# Fitting a minibinder to a DUF4303 protein

This site posed a problem of mixed chemistry. The target, a DUF4303 domain-containing protein from an unclassified Lysinibacillus, offered aromatic rings interspersed with acidic, basic and hydroxyl groups. A helical, 69-residue minibinder had to cover the rings while accommodating their polar neighbours.

Target sequence: MQKAQASFDYIKLEAAIVLEMEQALQTYRAMYDDLYIVALDCSSDLWSIGLMANTKTYLAEQADKDAEDYWYYKYCEEEWCIFATFDKLSAEMHQYMKKLHDTTDDTEHFEQHRATIIATCKKALCQLIASPFYQAYTDILLTFNVREYLEQEERIAIFERLNGAVRAQEYAEHIEEFV

Starting binder: RRIEPSDRALALAQRALDEHPDFYDARAALLSELNERGDPADPDNRRVMIILFSPESGEAFFERLRARR

All structures and binding changes here were computed, not measured. Each design was built on and compared with the reference, the best binder up to that point.

## p.Ile50Asn

The binder's Ile50, in helix 3, lay against the target's Glu78 and Phe83. With p.Ile50Asn, predicted binding improved, and this design became the reference. Asn50 kept both contacts and added hydrogen bonds to the target's Arg147 and Glu78 backbone. An amide, which both donates and accepts, probably suited this partly polar spot better than a hydrocarbon.

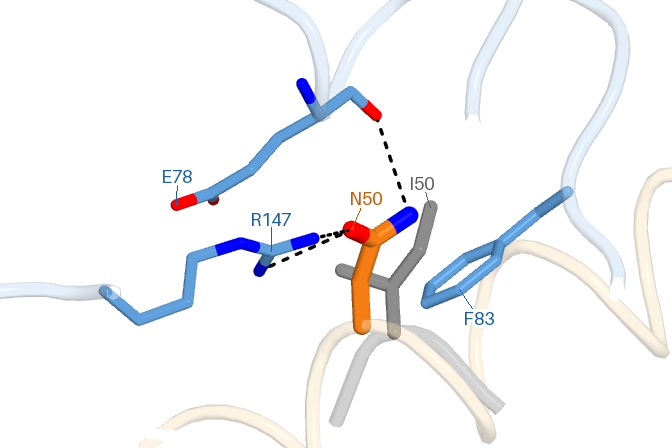
The p.Ile50Asn swap beside target Glu78, Phe83 and Arg147, with the old side chain gray, the new one orange and target residues blue. Throughout, dashed lines are the polar contacts of just the one model drawn; the text counts only contacts that most of the models share.

## p.Tyr24His/p.Pro55Val

The binder's Tyr24, in helix 2, rested on target Trp47 and His101, its backbone hydrogen-bonded to His94. Pro55, in helix 4, only grazed target Ser44, Asp45 and Glu148. The variant was predicted to bind more avidly than the reference, and both swaps were carried forward.

His24 retained only Trp47. Val55 leaned on Asp45, and the backbones of binder Val55 and Phe53 both hydrogen-bonded to Ser44. Replacing proline frees a backbone NH, which may have helped, but this design alone could not apportion credit.

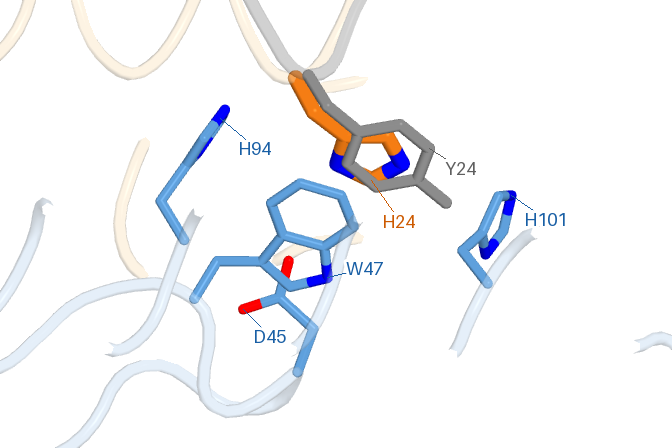
The p.Tyr24His swap with target Asp45, Trp47, His94 and His101.

## p.Arg27Tyr

The binder's Arg27, in helix 2, formed a salt bridge with target Asp45 and hydrogen bonds to Ser43 and Ser48. In the variant, the modelled hold on the target was far weaker. Tyr27 kept the serine bonds and reached Trp47, but a bulky neutral ring apparently could not replace the charge pair.

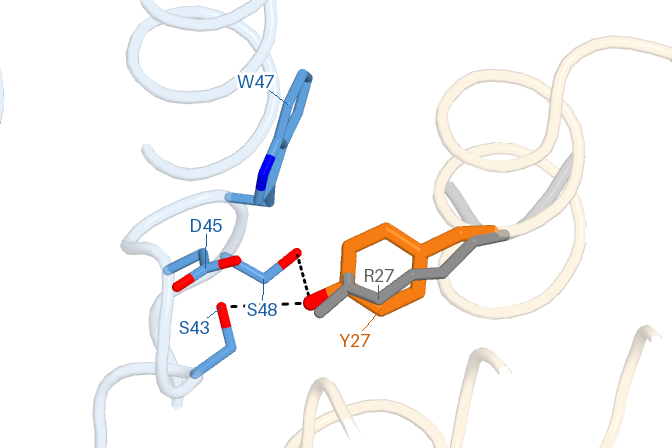
The p.Arg27Tyr swap with target Ser43, Asp45, Trp47 and Ser48.

## p.Leu31Trp

The binder's Leu31, in helix 2, brushed target Ser48 and Thr85. The swap was expected to weaken the complex greatly. Trp31 pressed against both residues and Phe83, but binder Asp25, Asn50 and Phe53 lost contacts elsewhere. The indole may have wedged its neighbours out of place.

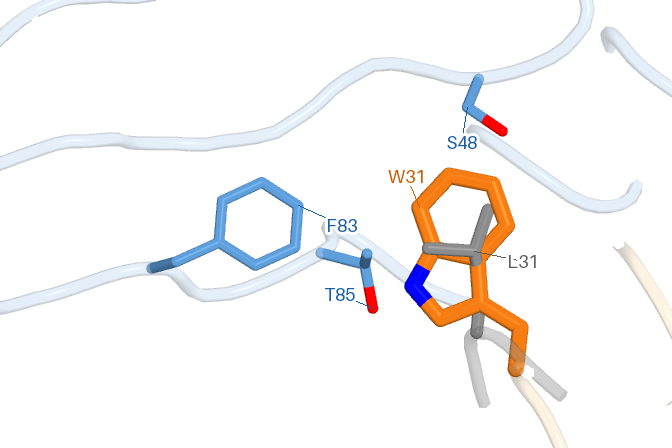
The p.Leu31Trp swap with target Ser48, Phe83 and Thr85.

## p.His24Tyr

The binder's His24 sat against target Trp47. On restoring tyrosine, predicted binding was essentially unaffected, and the reference stood. Tyr24 regained target His101 to no evident benefit, suggesting that Val55 had supplied the earlier paired gain.

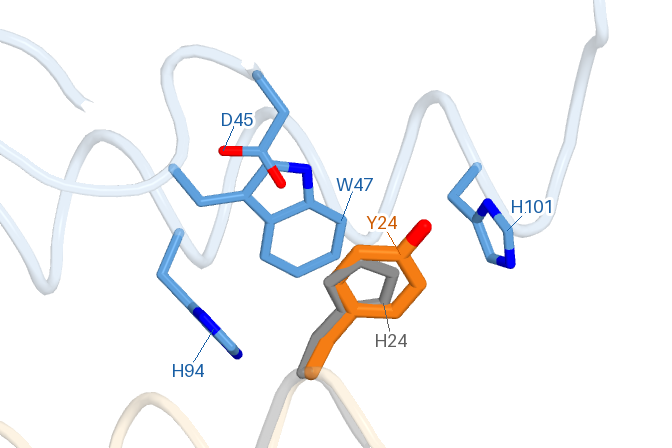
The p.His24Tyr swap with target Asp45, Trp47, His94 and His101.

## p.Ser54Tyr

The binder's Ser54, in the loop after helix 3, hydrogen-bonded to target Glu148. The variant was predicted to bind far less avidly than the reference. Its placement was too uncertain to read contacts from, though the turn may have lacked room for a ring.

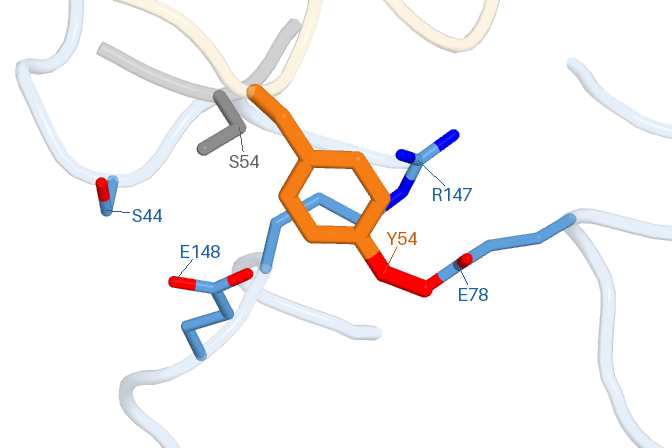
The p.Ser54Tyr swap with target Ser44, Glu78, Arg147 and Glu148.

## p.Asp25Val/p.Arg27Val

In helix 2, the binder's Asp25 paired with target Lys98 and hydrogen-bonded to His94, while Arg27 engaged Asp45, Ser43 and Ser48. In the double variant, the computed hold was weaker. Val25 merely skimmed His94, Val27 found no steady partner, and binder Ser54 and Val55 lost contacts. Removing both salt bridges plausibly hurt, though neither swap was isolated.

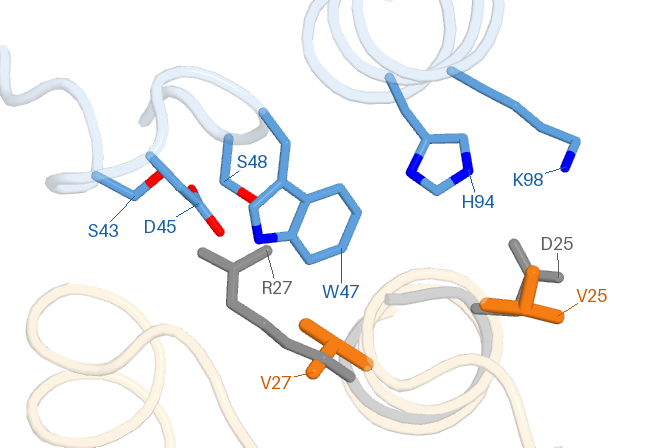
The p.Asp25Val/p.Arg27Val swaps with target Ser43, Asp45, Trp47, Ser48, His94 and Lys98.

## p.Phe53Leu

The binder's Phe53, in helix 3, nestled among target Asp41, Cys42, Ser43, Ser48, Ile49, Met52, Phe83, Thr85 and Arg147. The swap was expected to weaken the complex. Leu53 touched only Arg147, and the backbone bond to Ser44 disappeared. Leucine, though hydrophobic, seemed too small to fill the pocket.

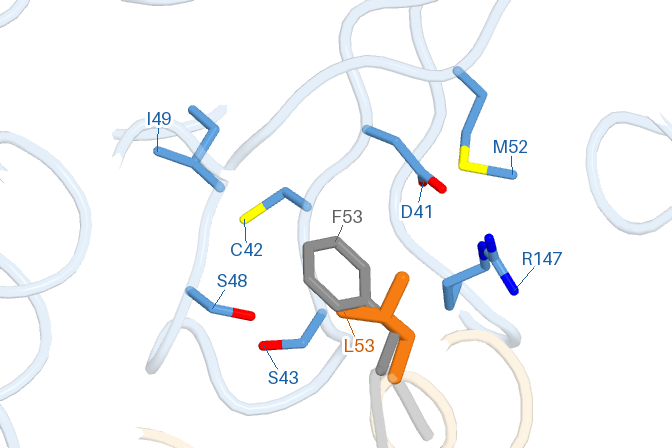
The p.Phe53Leu swap with target Asp41, Cys42, Ser43, Ser48, Ile49, Met52 and Arg147.

## p.Leu31Ile

The binder's Leu31 made only light contact with target Ser48 and Thr85. With isoleucine there, predicted binding suffered. Ile31 settled on Thr85, while binder Ser54 and Val55 lost their hydrogen bonds to the target. Branching nearer the backbone may have shifted the fit, so shape seemed to matter as well as size.

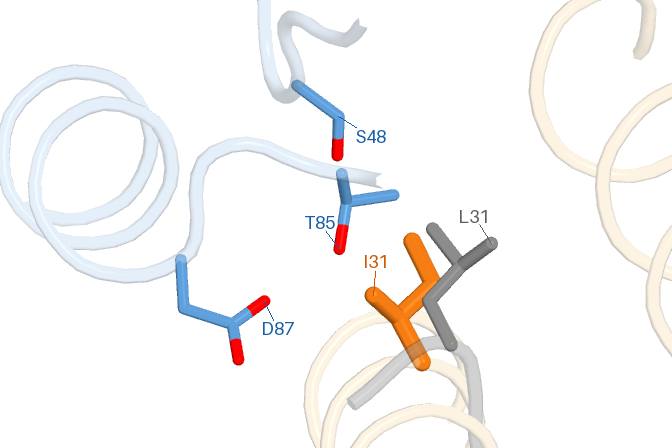
The p.Leu31Ile swap with target Ser48, Thr85 and Asp87.

## p.Phe53Asn

The binder's Phe53 filled the pocket bordered by target Ile49, Met52 and Phe83. The variant was predicted to bind much less avidly than the reference, and no reliable arrangement emerged. Asparagine presumably gave up both the ring's bulk and the hydrophobicity that leucine had preserved.

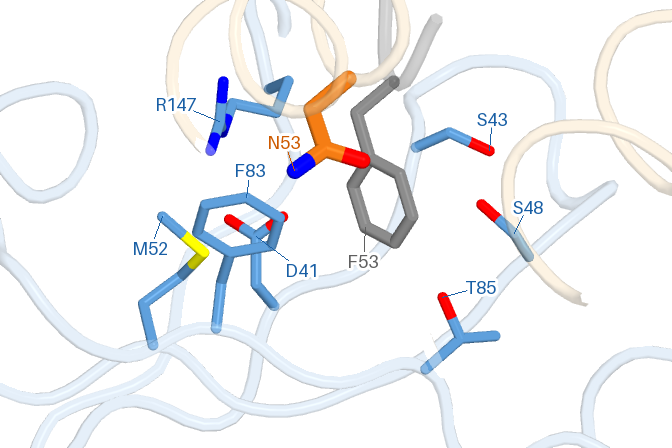
The p.Phe53Asn swap with target Asp41, Ser43, Ser48, Met52, Phe83, Thr85 and Arg147.

## p.Asn50Tyr/p.Phe53Leu

The binder's Asn50 bridged target Glu78 and Arg147, one helical turn from Phe53 in its pocket. In this variant, the modelled hold was far weaker, with no dependable placement. The loss exceeded that of p.Phe53Leu alone, so Tyr50 probably added harm, perhaps by disrupting the amide's hydrogen bonds.

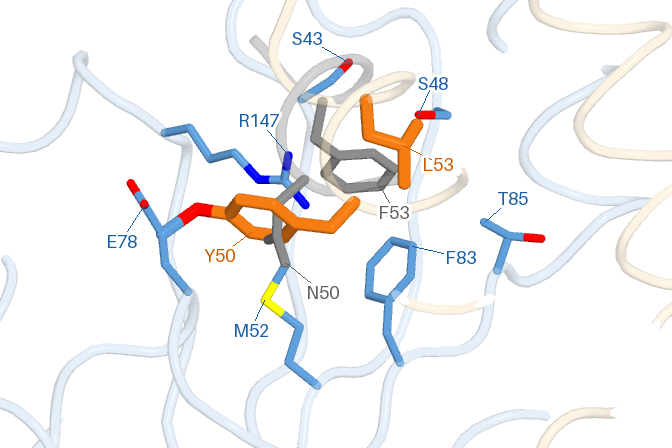
The p.Asn50Tyr/p.Phe53Leu swaps with target Ser43, Ser48, Met52, Glu78, Phe83, Thr85 and Arg147.

## p.Glu36Ala

The binder's Glu36, in helix 2, lay close to target Asp87. The swap was expected to strengthen the complex, and this design became the reference. Ala36 made no steady target contact, so the gain probably came from removing repulsion between two carboxylates.

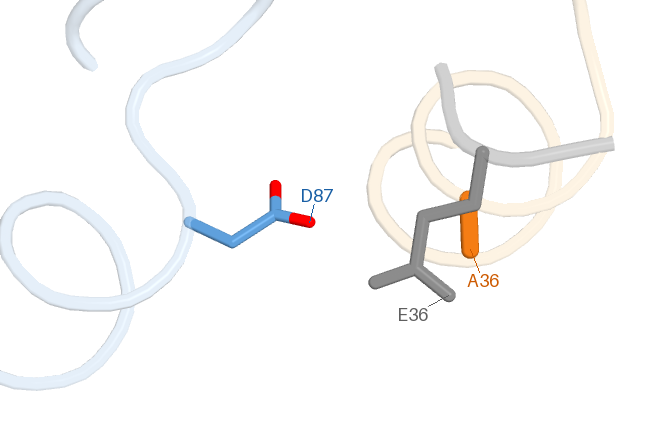
The p.Glu36Ala swap with target Asp87.

## p.Pro40Leu

The binder's Pro40, in the loop after helix 2, rested on target Tyr28 and shared a backbone hydrogen bond with Phe83. With leucine there, predicted binding suffered badly. Leu40 touched target Tyr28 and Ile82, but the backbone bond vanished, and binder Asn35, Arg46 and Ser54 lost contacts. Proline's rigidity may have kept the loop aligned with the target's strand.

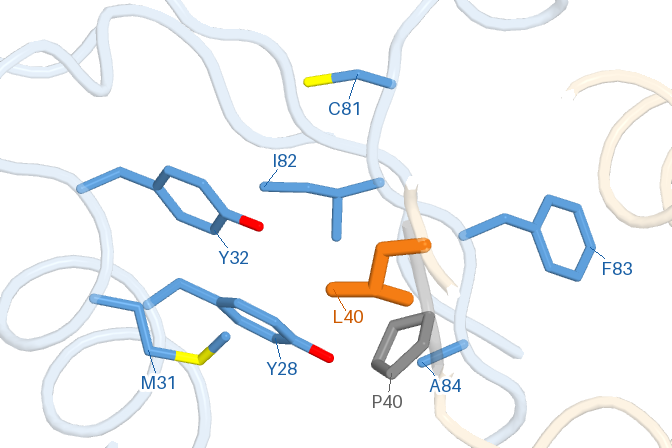
The p.Pro40Leu swap with target Tyr28, Met31, Tyr32, Cys81, Ile82, Phe83 and Ala84.

## p.His24Ala/p.Asn35Arg

The binder's His24 touched target Trp47, while Asn35, further along helix 2, hydrogen-bonded to Asp87 and to Thr85's side chain and backbone. The variant was predicted to bind far less avidly than the reference and could not be placed with confidence. Arginine may have been too long for asparagine's network, but losing the Trp47 contact could also have contributed.

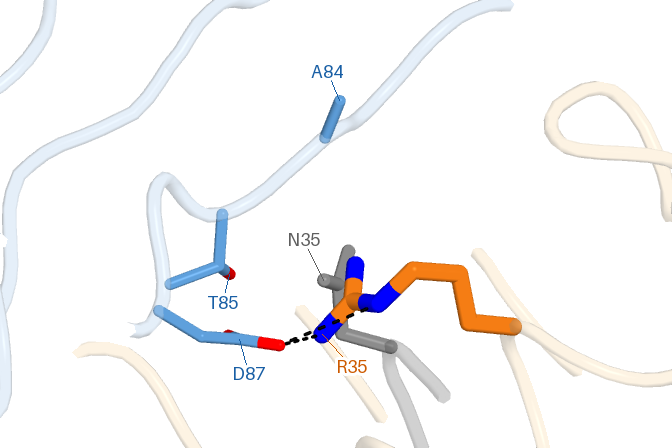
The p.Asn35Arg swap with target Ala84, Thr85 and Asp87.

## p.His24Tyr/p.Asn50Ile

These swaps restored the starting residues in place of the binder's His24, beside target Trp47, and Asn50, bonded to Glu78 and Arg147. The computed hold was far weaker. Tyr24 kept Trp47, and Ile50 still met Glu78 and Phe83, but without hydrogen bonds. Since p.His24Tyr alone had been neutral, losing the amide was the likely cause.

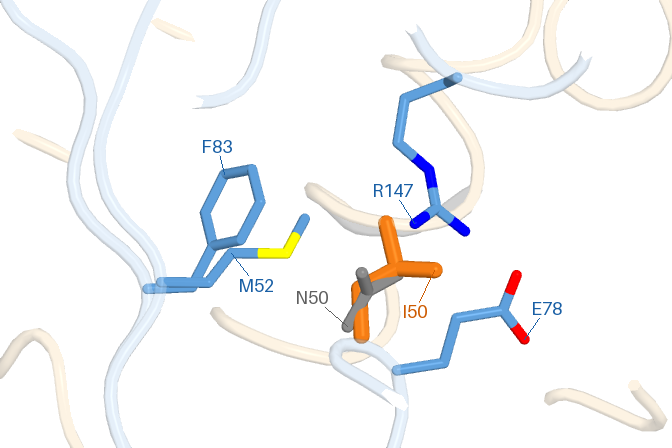
The p.Asn50Ile swap with target Met52, Glu78, Phe83 and Arg147.

## p.His24Pro

The binder's His24, near the start of helix 2, contacted only target Trp47. The swap was expected to leave the complex about unchanged and was not kept. Pro24 still leaned on Trp47, so an aromatic ring seemed unnecessary, and helices often tolerate proline in their first turn.

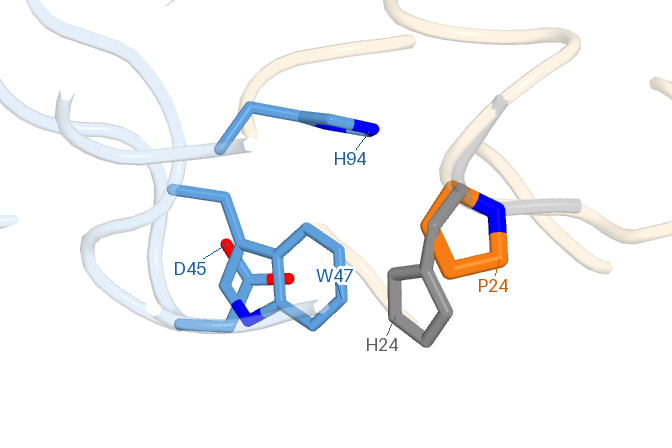
The p.His24Pro swap with target Asp45, Trp47 and His94.

## p.Met49Phe

The binder's Met49, in helix 3, lay on target Phe83. With phenylalanine there, predicted binding suffered. Phe49 also reached target Met52 and Ala84, but binder Ala28, Asn35 and Arg46 lost contacts. The rigid ring perhaps forced adjustments that flexible methionine had not required.

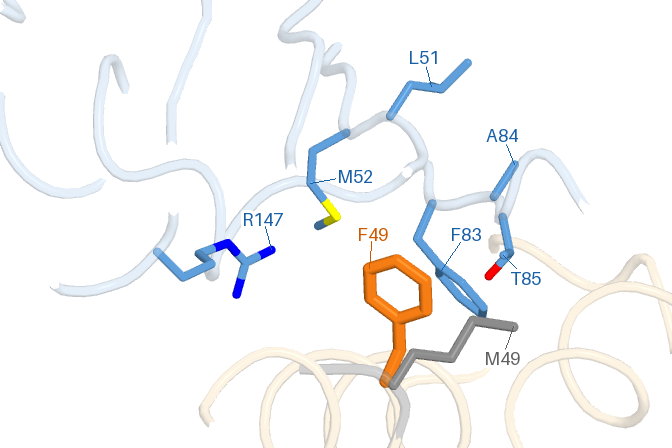
The p.Met49Phe swap with target Leu51, Met52, Phe83, Ala84, Thr85 and Arg147.

## What this target wanted from a binder

The best design carried p.Tyr24His/p.Glu36Ala/p.Ile50Asn/p.Pro55Val. Its interface was confidently modelled, and it was predicted to bind far better than the starting binder.

Final binder: RRIEPSDRALALAQRALDEHPDFHDARAALLSELNARGDPADPDNRRVMNILFSVESGEAFFERLRARR

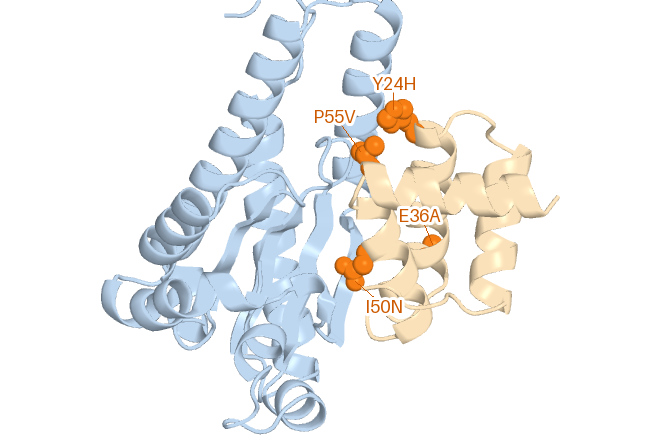
The final complex, with the target pale blue, the binder pale orange and side chains differing from the start as orange spheres.

The predictions favored a hydrophobic aromatic ring at binder position 53, filling the pocket beside target Phe83, and a compact amide at 50, bridging target Glu78 and Arg147. They also favored the binder's positive Arg27 opposite target Asp45, small Ser54 beside Glu148, flexible Met49 on Phe83, Leu31 by Thr85 and rigid Pro40 in the loop. Valine appeared preferable to proline at 55, while position 24 accepted histidine, tyrosine or proline.

Other modelled links were never tested singly: binder Asp25 to target Lys98, Asn35 to Thr85 and Asp87, Arg46 to Tyr58 and the Trp80 and Cys81 backbones, and Arg1 to Glu79.

The predictions disfavored an acid at binder position 36, near target Asp87, smaller residues at 53, and aromatic rings at 27, 31, 49 or 54. Extra contact from a larger side chain repeatedly came at the expense of interactions already in place.